An exposed β-strand with hydrophobic side chains beside it poses a double problem: a binder must satisfy the strand's backbone hydrogen bonds while fitting the uneven, oily surface next to it. The target here, a bacterial DUF2442 domain-containing protein, presents such a site to a 68-residue minibinder. All structures and outcomes below are computed, not measured.

Target sequence: MSSLLRGSEAVDVAVTEDALTVTLSDGRCISAPLVWFPRLKSATASERADWELIGPGDGIHWPQVDEDVSVRWLLSGRC

Starting binder: PSFKSVTVTTERKADDEYQLNFIYYDENGNEVMRAPVILTAKKGSPEDDLFAEEIAEGFYKIILRMLQ

In silico complex, binder last:
């Protein structure tokens, strides 16, 4: 079975001043620098906390700042 | 800021943690920014630990393309 499908879904998201951290269904965490996401970098704490999963967790959407992050991109840099 | 090049270094911070440092340089070769990516393999699988190098290479290629 493809290991990408197993554990490639976001289950939790956190945004700090320095990083976007995504927890995956297999327990892996990826913390990427917030400077790569300018709309999140300039957002308020409330806007950063207002996220929703795309599908079963293939991506994350922040409606108030209109930002999308792909889990596949975080895991492989490929889009 | 204006970036002309980027390098990536990989540090093993713990048994289950890697830090990828993307170091950006200006046209004079001065470092102007560092951007860390933290990878945690909570399962402790050796295969997951090997992903750090693949992820570094993937992001490195994307960043290089964006700099051109």
């Amino acid at each position: 079975m493809s290991s990408l499908l197993r554990g490639s879904e976001a289950v939790d998201v956190a945004v700090t001043e320095d990083a976007l951290t995504v927890t995956l269904s297999d327990g892996r965490c990826i913390s990427a620098p917030l400077v790569w996401f300018p709309r999140l970098k300039s957002a308020t704490a409330s806007e950063r906390a207002d996220w929703e999963l795309i599908g079963p967790g293939d991506g994350i959407h922040w409606p108030q700042v209109d930002e999308d992050v792909s889990v596949r991109w975080l895991l492989s840099g490929r889009c | 800021p204006s970036f002309k090049s980027v390098t990536v270094t990989t540090e093993r911070k713990a048994d289950d943690e890697y830090q990828l440092n993307f170091i950006y340089y200006d046209e004079n070769g001065n470092e102007v920014m560092r951007a860390p990516v933290i990878l945690t393999a909570k399962k402790g699988s050796p295969e997951d630990d090997l992903f750090a190098e693949e992820i570094a290479e993937g992001f490195y290629k994307i960043i290089l393309r964006m700099l051109q």

At the start, the binder's third strand pairs with target C29 and S31, and its helix lies against target W36, W73, L74 and L75. Each variant is made from, and compared with, the baseline, meaning the best design so far.

What effect does K43A have on affinity for the target?

Prediction: Affinity decreases, and K43 stays. This binder loop lysine has no lasting target contact, yet the alanine variant cannot be placed reliably on the target. The contacts do not explain the loss.

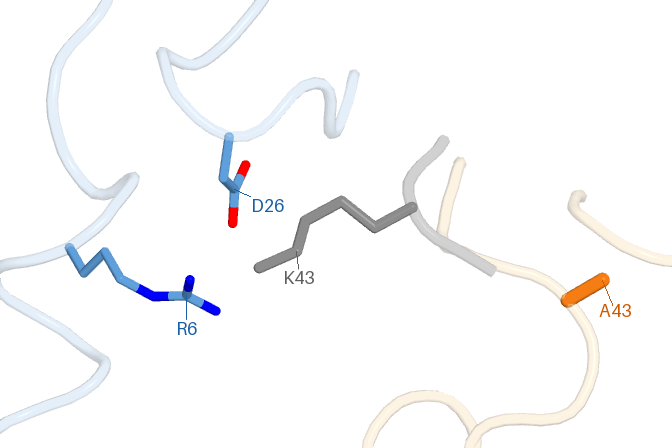
Binder change K43A near target R6 and D26, with the old side chain gray, the new one orange and target residues blue. Each close-up shows one of several predicted models, with close polar atoms joined by dashes; the text counts only contacts that most of the models share.

Does binding go down after P36I?

Prediction: No, it stays about level, and the baseline stands. In the binder's third strand, proline only grazes target S31, A32 and P33, and isoleucine likewise brushes S31 and P33. The position seems peripheral.

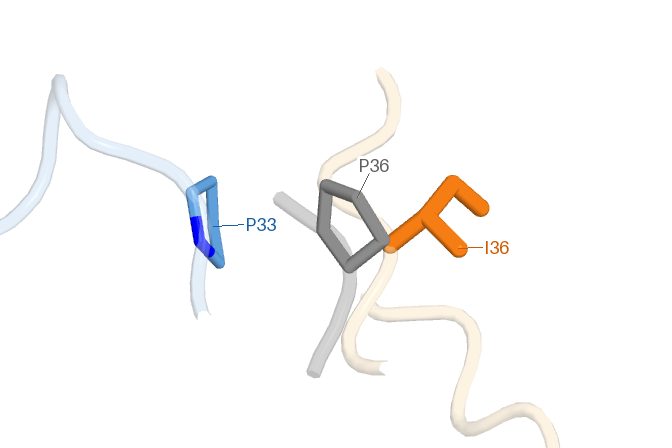
Binder change P36I beside target P33.

What does L39R mean for target engagement?

Prediction: Probably weaker engagement, so L39 remains. This third-strand leucine rests against target I30, whereas the arginine variant has no dependable binding pose. A charged group is probably costly against that hydrophobic side chain.

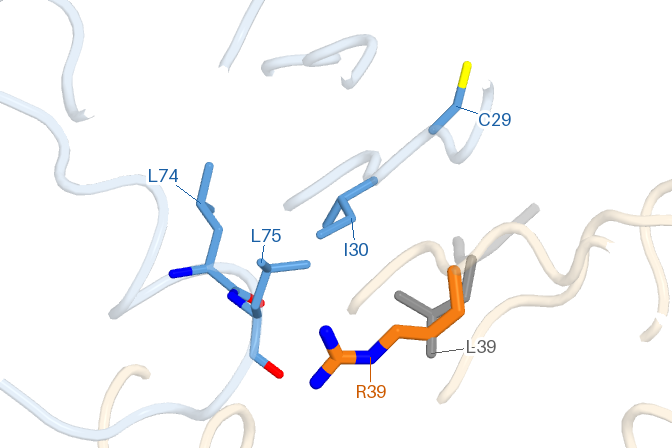
Binder change L39R with target C29, I30, L74 and L75.

Is the I63A variant expected to keep, gain or lose binding?

Prediction: Likely to gain a great deal, and it becomes the baseline. Both residues touch target W36 from the binder helix. With alanine, binder F59 trades target W73 for I30 and A32, and binder I62 trades target G77 for W36. The smaller side chain may let the helix settle more snugly around the tryptophan.

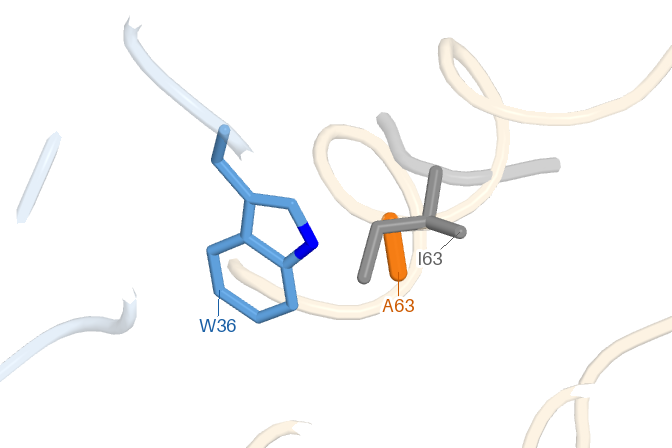
Binder change I63A beside target W36.

How does A35L affect affinity?

Prediction: Affinity increases, and the change is carried forward. In the third strand, leucine keeps alanine's contacts with target P33 and W36 and also reaches target V35, which binder M33 no longer touches. The longer side chain plausibly covers this nonpolar patch better.

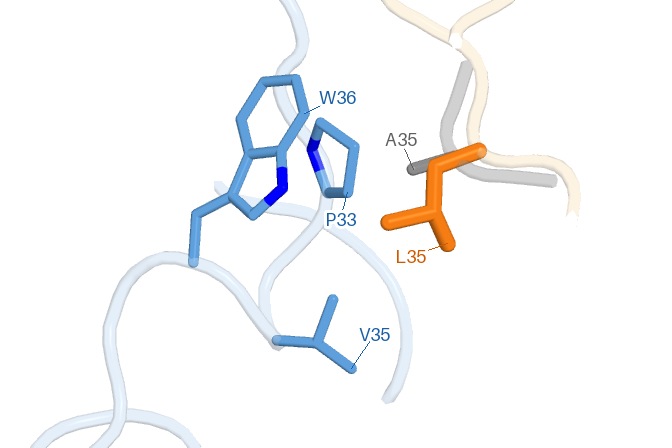
Binder change A35L with target P33, V35 and W36.

After K42L, does binding fall?

Prediction: No, it rises, and L42 joins the baseline. This loop position shifts its contact from target D26 to R28. Binder K43 now forms a salt bridge with target D26, though it also nears the like-charged R28, and binder F51 reaches target L24. The benefit may come from the loop's rearrangement as well as from leucine itself.

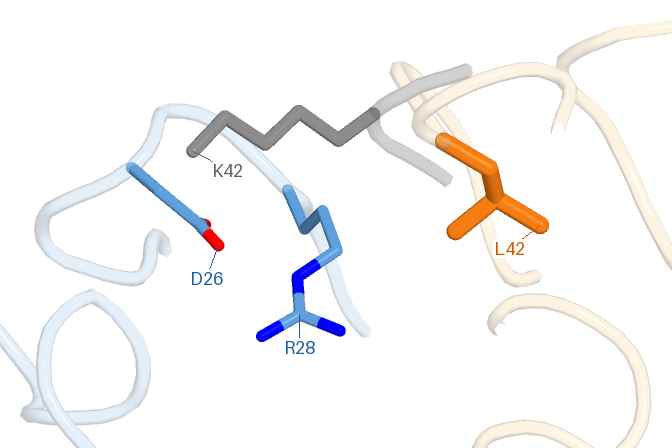
Binder change K42L with target D26 and R28.

What is the consequence of I38R for engagement?

Prediction: Probably no change, and I38 is retained. Either residue pairs with target S31 through a backbone hydrogen bond, which needs no particular side chain.

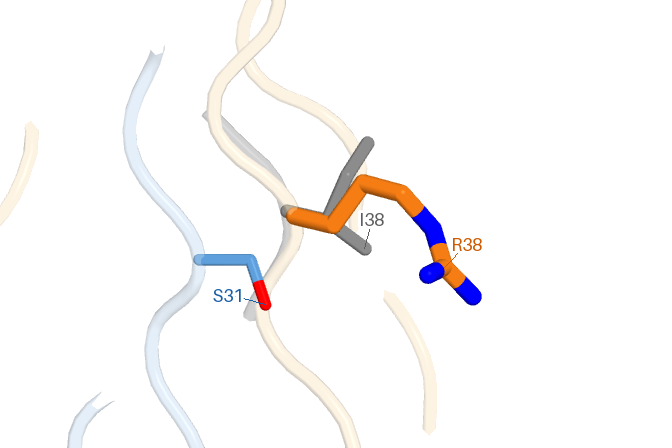
Binder change I38R beside target S31.

With L35V and T40W together, is binding kept, gained or lost?

Prediction: Likely lost to a large degree, and neither change is adopted. In the baseline, binder L35 covers target P33, V35 and W36, while binder T40 bonds to the backbone of target C29. The variant finds no convincing pose, and this comparison alone cannot divide the blame.

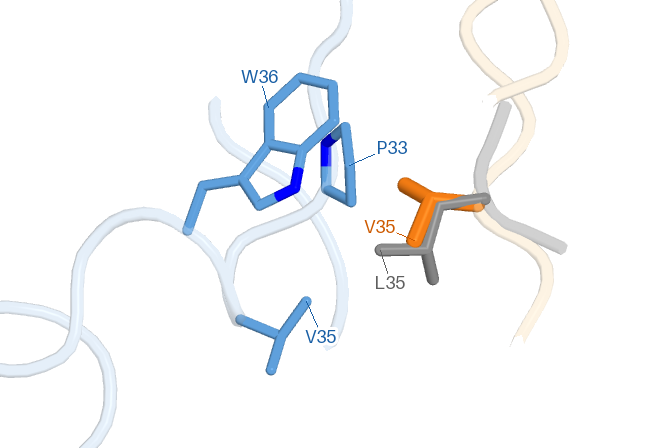
Binder change L35V, from the paired variant, with target P33, V35 and W36.

What does L35V alone do to affinity?

Prediction: There is no discernible effect, so L35 stays. Valine gives up target V35 but holds target P33 and W36. This points to T40W, alone or in combination, as the source of the previous loss, perhaps because a bulky ring disturbs the strand pairing.

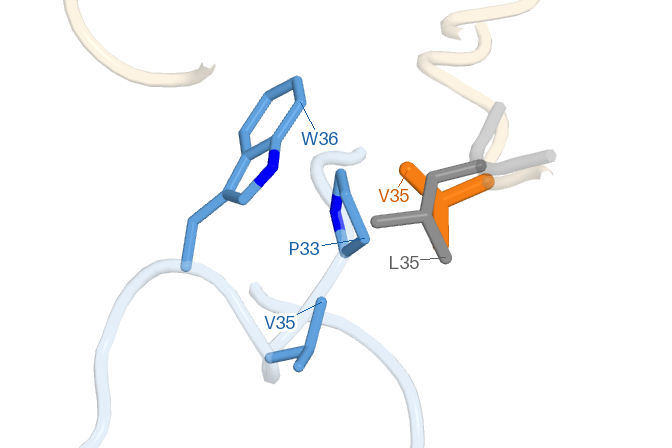
Binder change L35V on its own, with target P33, V35 and W36.

Does I38E lower binding?

Prediction: Yes, it goes down, and the baseline is unchanged. Glutamate keeps the backbone bond to target S31 and also leans against that residue. Although some contacts form elsewhere, binder K43 loses its salt bridge to target D26, and binder F51 leaves target L24. Since arginine is tolerated here, negative charge may matter more than the loss of isoleucine.

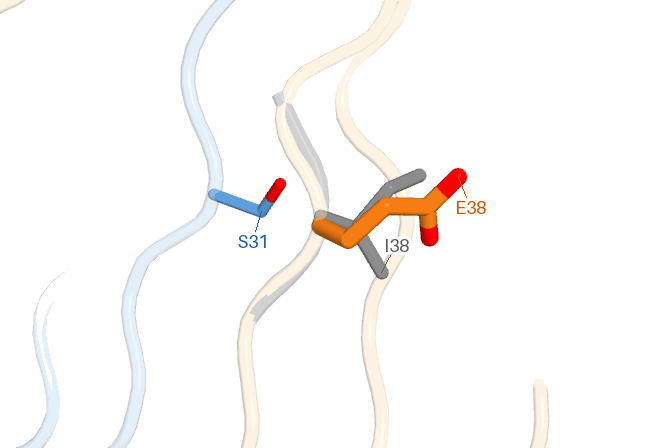
Binder change I38E beside target S31.

How does engagement respond to T40E with K61F?

Prediction: Probably no change, and neither is carried forward. Binder position 40 still bonds to the backbone of target C29, and helix position 61 meets target W73 as either lysine or phenylalanine. The new side chains find no new partners.

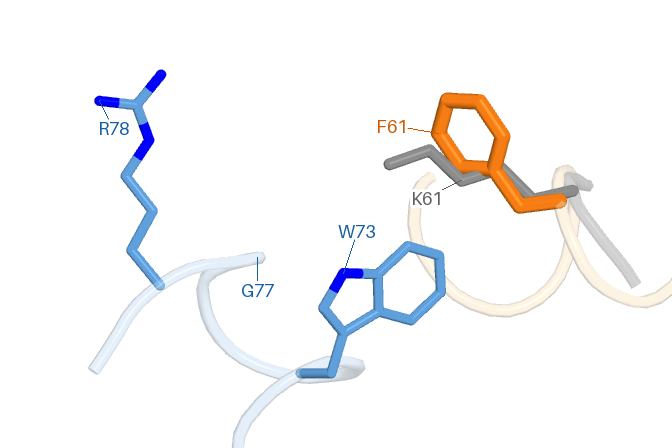
Binder change K61F with target W73, G77 and R78.

Should the variant with D48N and I62E keep, gain or lose binding?

Prediction: Likely to gain, and both changes enter the baseline. Helix position 48 has no persistent target contact in either form. Position 62 stays against target W36 and W73 but leaves F37. Binder V37, T40 and L42 pick up target P33, C29 and D26 respectively, while binder Y24 loses its hydrogen bond to target W36 and binder K43 its salt bridge. These mixed shifts offer no clear explanation, and neither change can be credited alone.

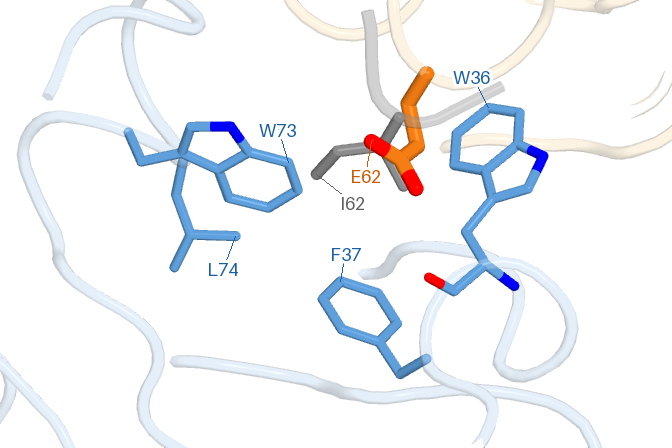
Binder change I62E with target W36, F37, W73 and L74.

What is the effect of I55F on affinity?

Prediction: Affinity decreases sharply, so I55 stays. Phenylalanine meets the same target residues, I30 and L75, but binder V37 and F59 lose target A32, and binder A63 loses target W36. The larger ring may prop the helix away from the surface.

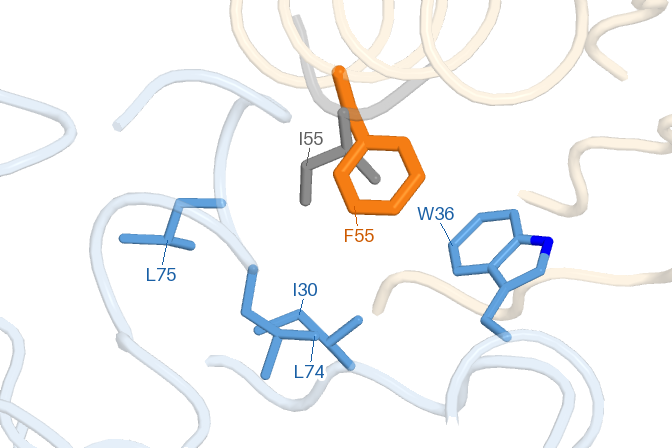
Binder change I55F with target I30, W36, L74 and L75.

Does binding drop when F22I accompanies I55Y?

Prediction: Yes, steeply, and both are set aside. Position 22, in the binder's second strand, still touches target W36. The tyrosine hydrogen-bonds to the backbone of target L74 and lies along L74, L75 and S76, but abandons I30. Binder V37, T40 and L42 also lose contacts. Excess bulk at 55 would agree with I55F, though F22I may contribute.

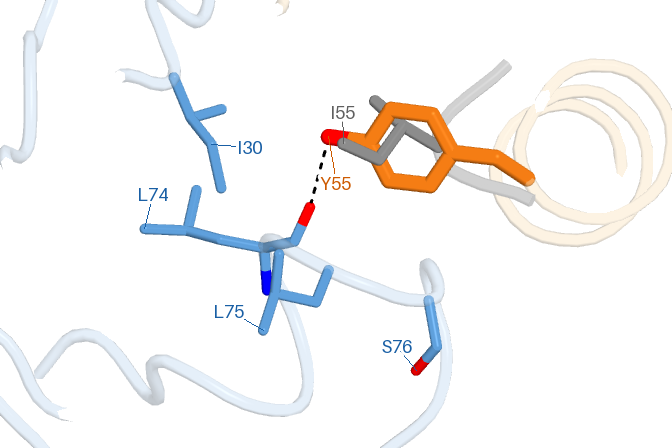
Binder change I55Y with target I30, L74, L75 and S76.

What follows for engagement from A41E?

Prediction: Probably much weaker engagement, and A41 remains. The loop alanine only skims target R28, whereas glutamate presses against target G27. Binder T40 and L42 lose target C29 and D26, and binder E47 loses its hydrogen bond to target S3. A longer, charged side chain may push this loop out of place.

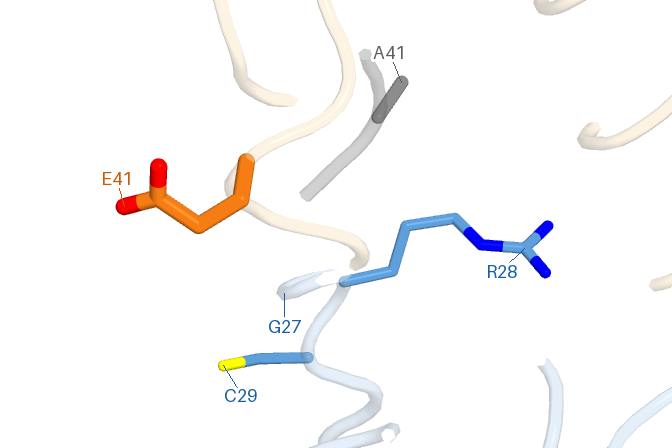
Binder change A41E with target G27, R28 and C29.

Is A63L likely to keep, gain or lose binding?

Prediction: Likely to lose heavily, so A63 is kept. Leucine still touches target W36, and binder Y24 regains its hydrogen bond there, but binder V37, T40 and L42 let go of target P33, C29 and D26. Alanine outranks both isoleucine and leucine, which suggests that space here is tight.

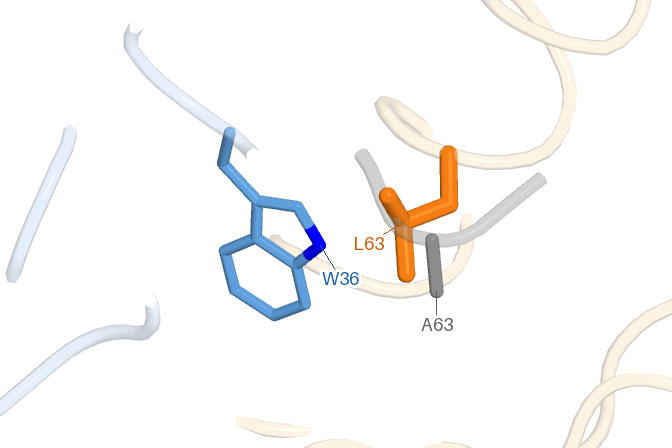
Binder change A63L beside target W36.

The best design overall carries A35L, K42L, D48N, I62E and I63A. It is predicted to bind far better than the start, with a confidently modelled interface.

Final binder: PSFKSVTVTTERKADDEYQLNFIYYDENGNEVMRLPVILTALKGSPENDLFAEEIAEGFYKEALRMLQ

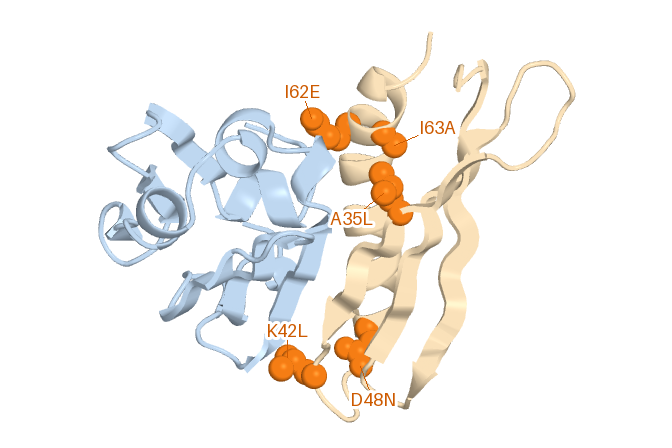
The final complex, with the target pale blue, the binder pale orange and side chains that differ from the start as orange spheres.

For this target, the predictions favor a binder that pairs its backbone at positions 38 and 40 with target S31 and C29, then lays closely fitted hydrophobic side chains alongside. Binder L39, I55 and F59 cover target I30, while binder F22, V37, F59 and A63 gather around target W36. Position 63 does best small, position 55 as isoleucine, and position 35 as leucine or valine. In the loop, the predictions favor alanine at 41, leucine at 42 and lysine at 43. Binder N48 and E62 are supported only as a pair.

The same predictions argue against arginine at binder position 39, glutamate at 38 or 41, aromatic rings at 55, larger aliphatic side chains at 63 and, probably, tryptophan at 40. They favor side chains sized so that the binder's strand and helix can both sit close to the target.